Mutating a nanobody against the PpiC domain of SurA

The target is the PpiC domain of the chaperone SurA from Cupriavidus metallidurans: PTEFNVAQILVRVPEDASDAQKAQLKTKAEGLLKQVQGGADFAELAKANSEAPEASQGGSLGFREIGRLPAVFANAVVDLQPGAVVPEVLESANGFHVVKLVS

The starting nanobody is: QVQLQESGGGLVQAGGSLRLSCAASGITSDIALMAWYRQTPGKQRERIAIIISDGDTDYVDSVKGRFTISRDDAKNTMYLQMNSLIPEDTAVYYCNLGTVDGDEFKRFWGRGTQVTVSS

In silico complex, binder last:
């Protein structure tokens, strides 16, 4: 298949966040990553915690070709096996992301 | 058949620069991504830079700000400009191409080029 189903949990960092606020938000994202790595249901954590528009859909971005993903996600998932969680929190201009390659 | 040829590697002093090239031939499908990987002995191959079809890029933290990936679509060639090199950058560097052909995503690898950064 040429399409990837990537899901995310976004912890948003406002543009005016202080360094201390950004550090706290990164710690929150890292806590969510640890929960997923420990077996928590990714879709339910996304519904409860994600600040991205797709939160209510379990964080799924839908199926997309790798070249149409944001580069930060493509870089993180291109070598993963389906079902794997990216083992580190990713950062973008929007904030911190916990990312899973659903399929 | 798709073939990738890296060039530009070699021995360089710490603080120096190198520019790697990856020339691609035999491409019959749409290019979805191009990437540079590197591998040191005893470690897994690491993707360090990616450029996707719309031209957006991403880098691992260890090279961000020092390395720049780019491409020349007319020549089917990808580049990696490596500045401010440190001994930890010593590795074999591989180019990688991901293509989409109908409903199949395929990956192709170059044979690699050695970069050695002396202290």
């Amino acid at each position: 298949p040429t399409e990837f189903n990537v899901a995310q949990i976004l912890v948003r960092v406002p543009e005016d966040a202080s360094d201390a606020q950004k550090a706290q938000l990164k710690t929150k994202a890292e806590g969510l990553l640890k929960q997923v790595q420990g077996g928590a249901d990714f879709a339910e954590l996304a519904k409860a915690n994600s600040e991205a528009p797709e939160a209510s859909q379990g964080g799924s971005l839908g199926f997309r070709e790798i070249g149409r993903l944001p580069a930060v996600f493509a870089n993180a998932v291109v070598d993963l096996q389906p079902g794997a969680v990216v083992p580190e929190v990713l950062e973008s201009a929007n904030g911190f992301h916990v990312v899973k390659l659903v399929s | 058949q798709v073939q990738l040829q890296e060039s530009g590697g070699g021995l360089v002093q710490a603080g120096g620069s190198l520019r790697l090239s990856c020339a691609a031939s035999g491409i019959t499908s749409d290019i979805a991504l191009m990437a540079w990987y590197r591998q040191t002995p005893g470690k897994q191959r690491e993707r360090i830079a990616i450029i996707i079809s719309d031209g957006d890029t991403d880098y691992v933290d260890s090279v961000k700000g020092r390395f720049t990936i780019s491409r020349d679509d007319a020549k089917n060639t990808m580049y990696l400009q490596m500045n401010s090199l440190i001994p930890e950058d010593t590795a074999v560097y591989y180019c990688n191409l991901g293509t989409v052909d109908g409903d199949e995503f395929k990956r192709f690898w170059g044979r690699g080029t050695q970069v050695t950064v002396s202290s």

The site combines a helical face of the target (Ala71, Val72, Ala74, Asn75, Val78), the loop from Glu65 to Pro70, Asp79 just past the helix, and Pro1, Thr2 and Phe4 at the N-terminus. The nanobody's CDR2 lies along the loop and helix, CDR1 meets Ile66, CDR3 reaches Phe4 and Asp79, and framework Arg47 engages Asn75 and Asp79. Numbering is sequential along each chain, not by an antibody scheme, and all mutations are in the binder. Every structure and outcome here is computed, with nothing measured.

The mutant E104H, R107W is predicted to be strongly deleterious relative to the starting design. Binder Glu104 only grazes target Thr2, but Arg107 forms a salt bridge with target Asp79, which tryptophan cannot replace. That loss is a plausible cause, though the mutant cannot be placed reliably on the target.

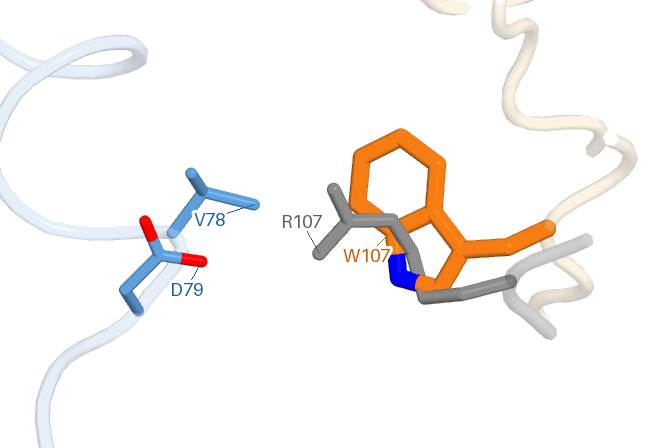
R107W beside Val78 and Asp79, with the old side chain gray, the new one orange and target residues blue. Throughout, dashed lines are the polar contacts of just the one model drawn; the text goes by what most predictions agree on, which may be fewer bonds.

I52M with Y59E is predicted to be neutral. In CDR2, methionine keeps isoleucine's contacts with target Gly67 and Ala71 and adds Ala74, while residue 59 stays marginal to target Asn75. Elsewhere, binder Ile50 gains target Ala71 and binder Phe105 loses target Phe4. Neither mutation is kept.

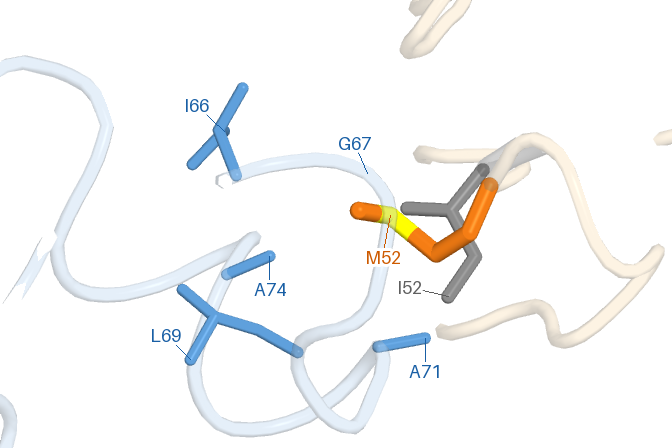
I52M with target Ile66, Gly67, Leu69, Ala71 and Ala74.

A32N with V100T scores above the starting design and becomes the best design so far. In CDR1, Ala32 hardly reaches the target loop, whereas the longer, polar asparagine hydrogen-bonds to Glu65 and rests against Ile66. In CDR3, threonine keeps valine's contact with target Thr2. The new contacts suggest a role for Asn32, but neither mutation is tested alone.

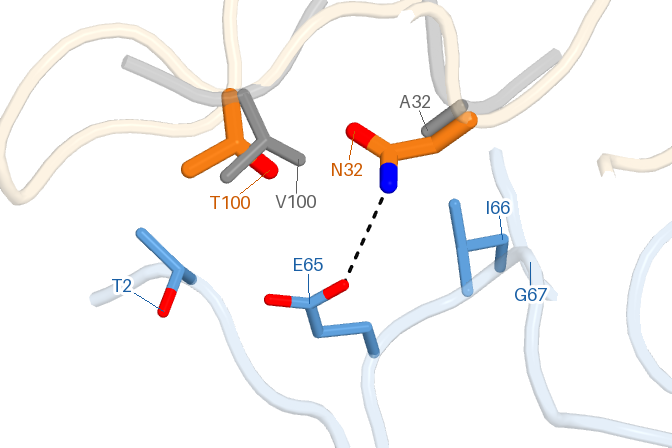
A32N and V100T with target Thr2, Glu65, Ile66 and Gly67.

I50W with D58N scores far below the best design so far. Binder Ile50 lies against target Ala74 and Asn75, and Asp58 touches Ala71 and Val72 while hydrogen-bonding to Asn75. The mutant has no dependable binding geometry. Tryptophan may be too bulky so close to the helix, although Asn58 could contribute.

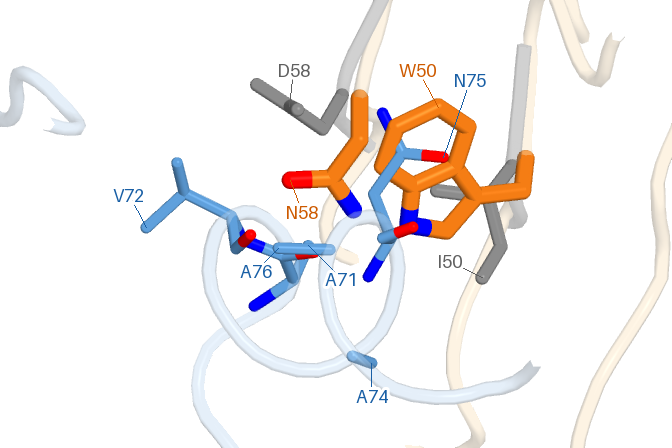
I50W and D58N laid onto the earlier design's pose, near target Ala71, Val72, Ala74 and Asn75.

The pair D103Q, R107S is predicted to be very harmful. Binder residue 103 skims target Pro1 and Thr2 either way. Serine at 107, short and uncharged, gives up the salt bridge to target Asp79 and makes no stable contact. Binder Tyr37 also loses Asp79, and Arg47 loses target Val78, so the damage seems to spread around the missing arginine.

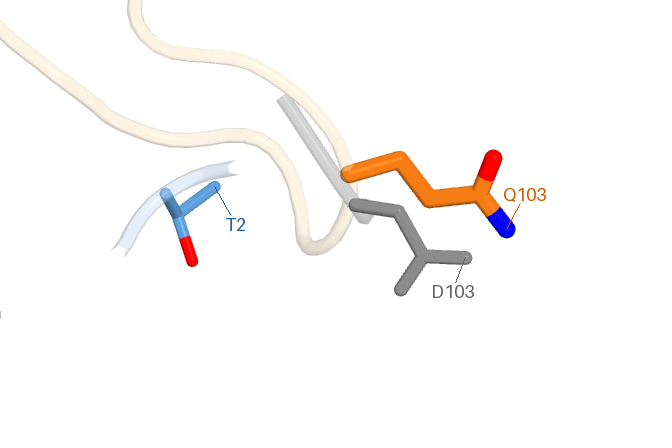
D103Q beside target Thr2.

I52T with S53L is predicted to be beneficial, and both are carried forward. Threonine retains the contacts with target Gly67 and Ala71. Where Ser53 only touches Gly67, leucine also lies against Arg68 and forms a main-chain hydrogen bond with Gly67. Binder Asp54 gains a salt bridge to Arg68 and Arg107 reaches target Val78, while Tyr37, Arg47 and Ile50 each shed some packing. A closer fit of CDR2 to the loop may outweigh those losses.

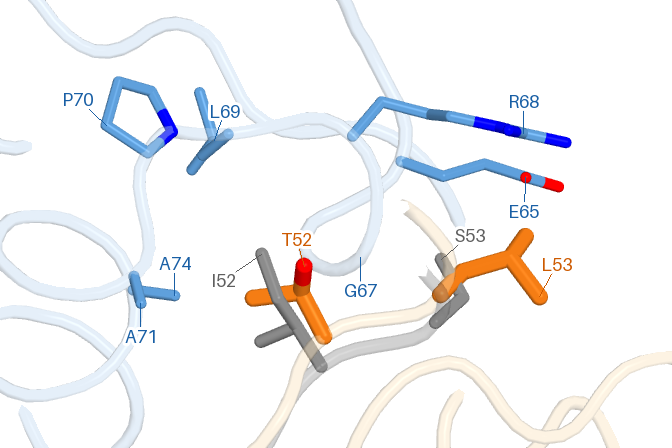
I52T and S53L with target Gly67, Arg68, Leu69, Pro70 and Ala71.

Combining L33A with D56G is predicted to be severely deleterious. Binder Leu33 bridges the hydrophobic target residues Ile66 and Val78, while alanine scarcely reaches Ile66. Glycine removes Asp56's hydrogen bond to the backbone of target Ala71 and most of its packing there. Either truncation could be responsible, and the added packing by binder Asn32, Arg47 and Ile50 does not compensate.

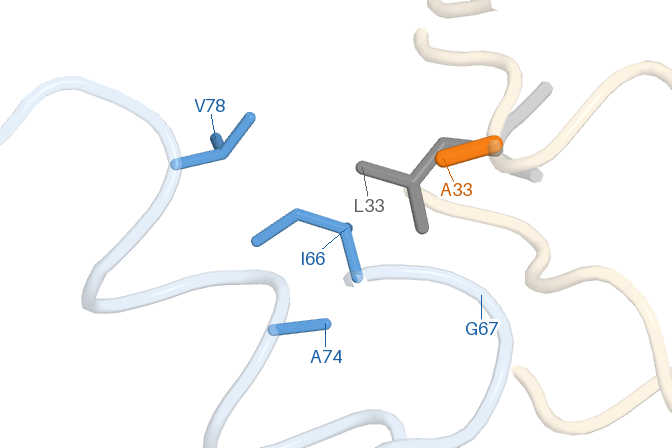
L33A with target Ile66, Gly67, Ala74 and Val78.

N32P with D54G also scores far below the best design so far. Binder Asn32, by now only loosely in contact with the target loop, becomes a proline against Glu65. Gly54 loses aspartate's salt bridge and packing with target Arg68 and its main-chain hydrogen bond with Gly67. Binder Leu53 loses Arg68 too, and binder Asp30 comes near the like-charged Glu65. A weaker hold on the loop and charge repulsion may both count.

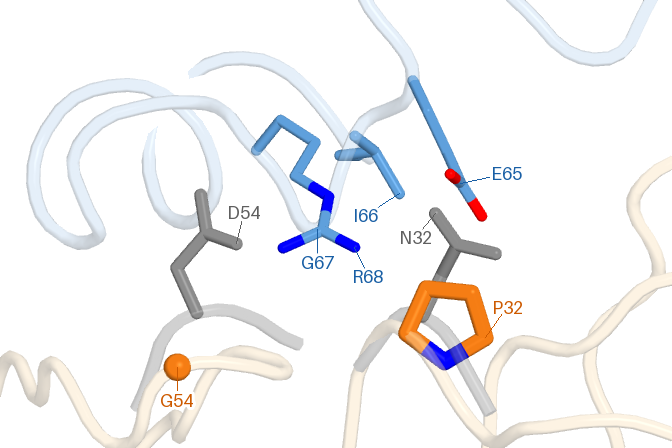
N32P and D54G with target Glu65, Ile66, Gly67 and Arg68.

D54T with D58F is predicted to be helpful and gives the new best design so far. Thr54 still leans on target Arg68, without the salt bridge or the main-chain bond to Gly67, so neither is essential in this setting. Phe58 trades a hydrogen bond to target Asn75 for packing across Ala71, Val72 and Asn75. An aromatic ring plausibly suits this largely nonpolar patch better than a carboxylate, which is costly to shield from water.

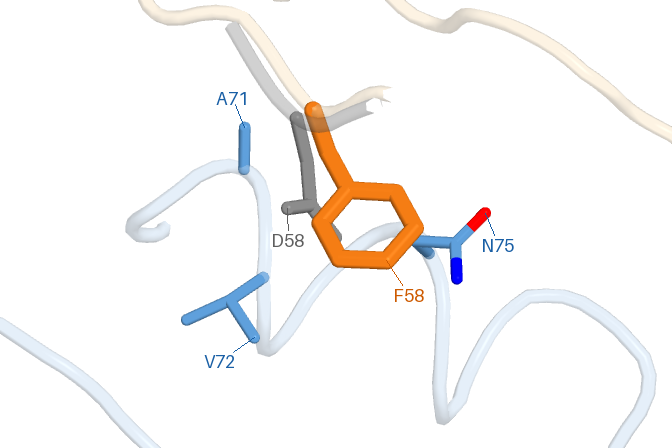
D58F with target Ala71, Val72 and Asn75.

D56S with D103E is predicted to be harmless but no improvement, and is not kept. Serine preserves both the packing and the hydrogen bond to the backbone of target Ala71, suggesting that position 56 needs a small polar group more than a charge. Glu103 remains at the fringe of target Pro1 and Thr2.

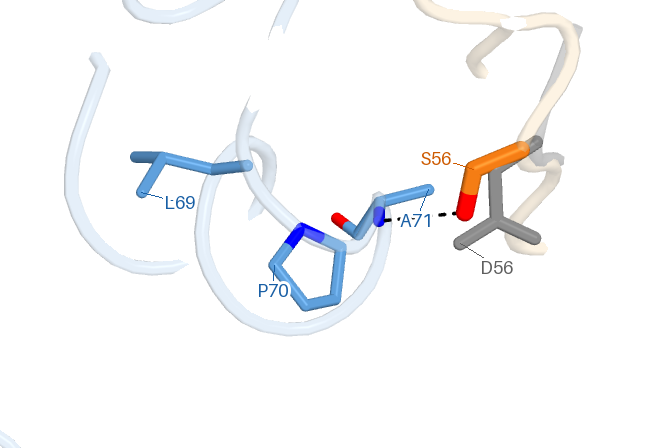
D56S with target Leu69, Pro70 and Ala71.

The mutant F58Y, T100F scores below the best design so far. Tyrosine covers the same helix residues as phenylalanine. Phe100 presses against target Thr2 and Glu65, where threonine only brushes Thr2. Although binder Asn32 regains its bond to Glu65, Phe105 loses target Phe4 and a main-chain bond to Pro1, and Arg107 loses target Val78. Bulk at 100 may displace the rest of CDR3.

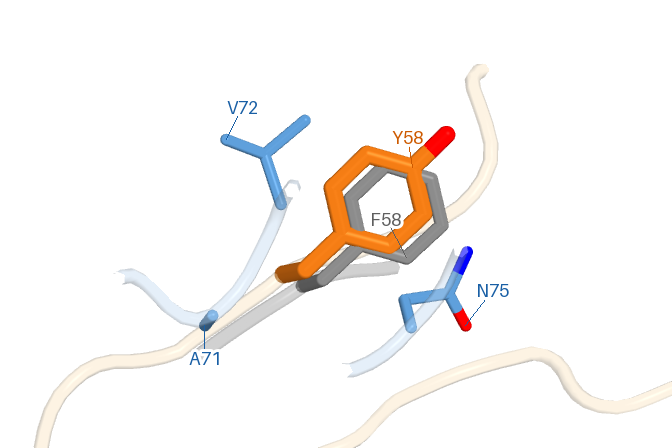
F58Y with target Ala71, Val72 and Asn75.

D103M with R107I is predicted to be deleterious. Methionine is as peripheral to target Pro1 and Thr2 as aspartate. Isoleucine holds neither of arginine's partners, target Val78 and Asp79, and binder Phe105 again loses Pro1 and Phe4. Arg107 may therefore help to position CDR3 as well as supplying a charge.

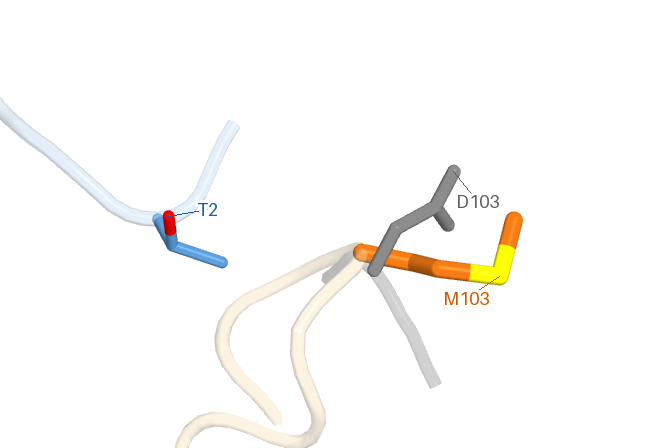
D103M beside target Thr2.

F58Y with D103L scores level with the best design so far, which stays unchanged. Tyr58 keeps the contacts with target Ala71, Val72 and Asn75, and Leu103 makes little contact with the target's N-terminus. Since tyrosine is tolerated here, T100F is the likelier cause of the earlier decline.

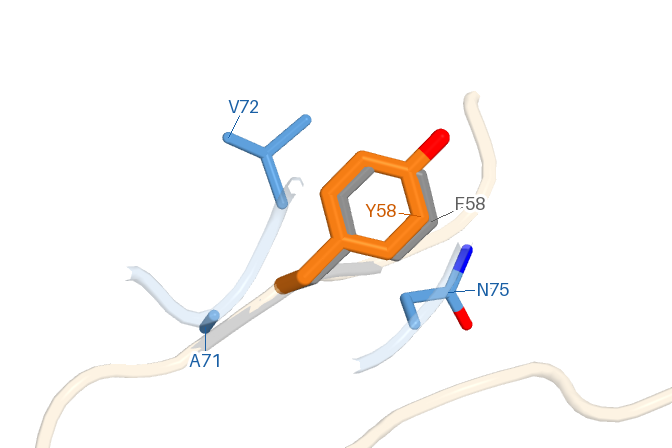
F58Y against the target helix at Ala71, Val72 and Asn75.

F58W with D103E is likewise predicted to be neutral and is not adopted. Tryptophan covers the same target helix residues, and Glu103 stays marginal to target Pro1 and Thr2. Position 58 appears to have room for a larger ring but no use for it.

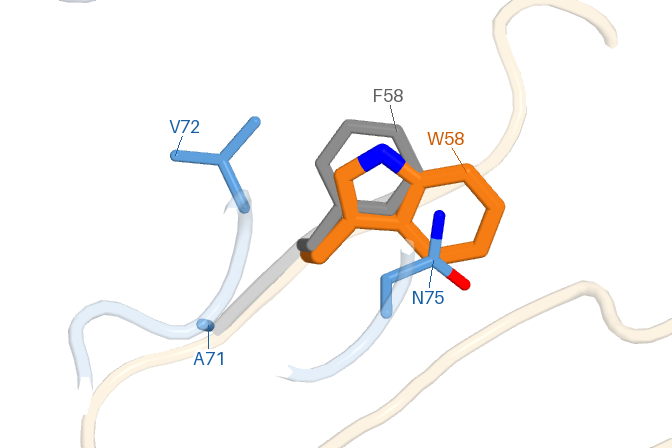
F58W with target Ala71, Val72 and Asn75.

Pairing F58H with R107F is predicted to be highly harmful. Histidine retains the helix contacts. Phe107 keeps target Val78 but cannot form the salt bridge to Asp79. The binder shifts on the target, and its Phe105 loses Pro1 and Phe4. Nonpolar contact seems a poor substitute for the charge at 107, though the more polar ring at 58 may share the blame.

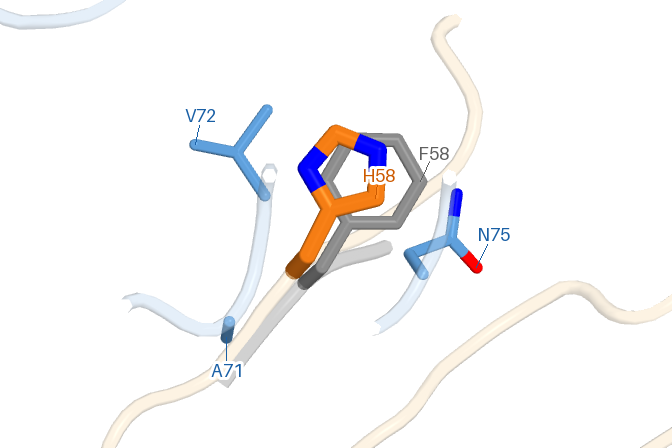
F58H with target Ala71, Val72 and Asn75.

F58D with T100I scores below the best design so far. Asp58 restores the hydrogen bond to target Asn75 at the price of the ring, and Ile100 extends to target Thr2 and Glu65. Binder Asn32 swaps packing against target Ile66 and Gly67 for a bond to Glu65. Binder Tyr37 bonds to target Asp79, and Arg47 replaces Arg107 against target Val78. Despite the added hydrogen bonds, the result fits a preference for an aromatic at 58, a small residue at 100, or both.

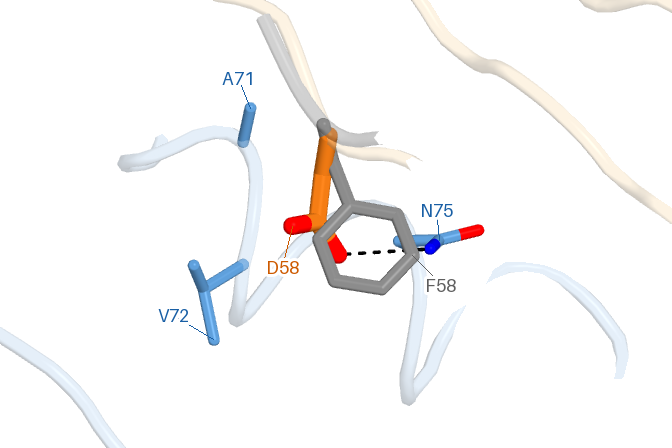
F58D with target Ala71, Val72 and Asn75.

D56K with T57G is predicted to be strongly deleterious. Binder Asp56 hydrogen-bonds to the backbone of target Ala71, which Thr57 only grazes, and the mutant yields no trustworthy complex. A long, positive lysine probably cannot fill the role of aspartate or serine, and glycine may loosen CDR2.

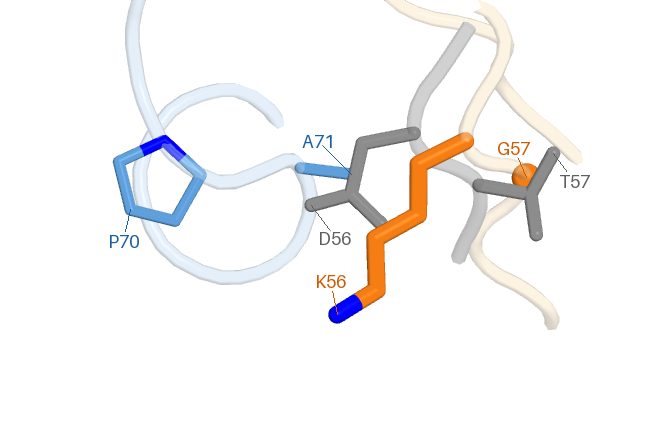
D56K and T57G laid onto the earlier design's pose, near target Pro70 and Ala71.

The best design overall carries A32N, I52T, S53L, D54T, D58F and V100T. It scores far above the starting design, and its interface is predicted with confidence.

The final sequence is: QVQLQESGGGLVQAGGSLRLSCAASGITSDINLMAWYRQTPGKQRERIAIITLTGDTFYVDSVKGRFTISRDDAKNTMYLQMNSLIPEDTAVYYCNLGTTDGDEFKRFWGRGTQVTVSS

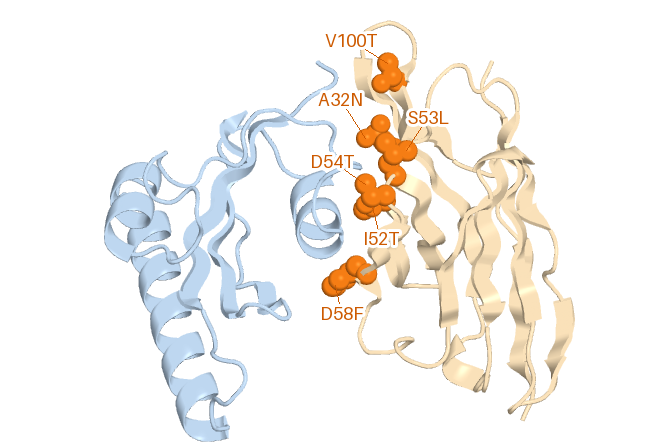
The final complex, with the target pale blue, the binder pale orange and side chains that differ from the start as orange spheres.

For this target, the predictions favor a binder that grips the loop, covers the helix and answers Asp79 with positive charge. Along the loop, they favor binder Asn32 and Thr52 hydrogen-bonding to the backbone of target Gly67, with Leu53 and Thr54 against target Arg68. On the helix, they favor a small polar residue at binder position 56 (aspartate or serine) and phenylalanine, tyrosine or tryptophan at 58. Binder Leu33 and Phe105 supply hydrophobic cover for target Ile66, Val78 and Phe4, while Arg47 and Arg107 pair with target Asp79. Binder position 103 appears tolerant.

The clearest thing to avoid is replacing Arg107, since every mutant that does so is predicted to be harmful. The predictions also disfavor tryptophan at 50, residues larger than threonine or valine at 100, proline at 32, alanine at 33, glycine at 54, 56 or 57, and lysine at 56. All mutations are made in pairs, so each of these single-position preferences is an inference.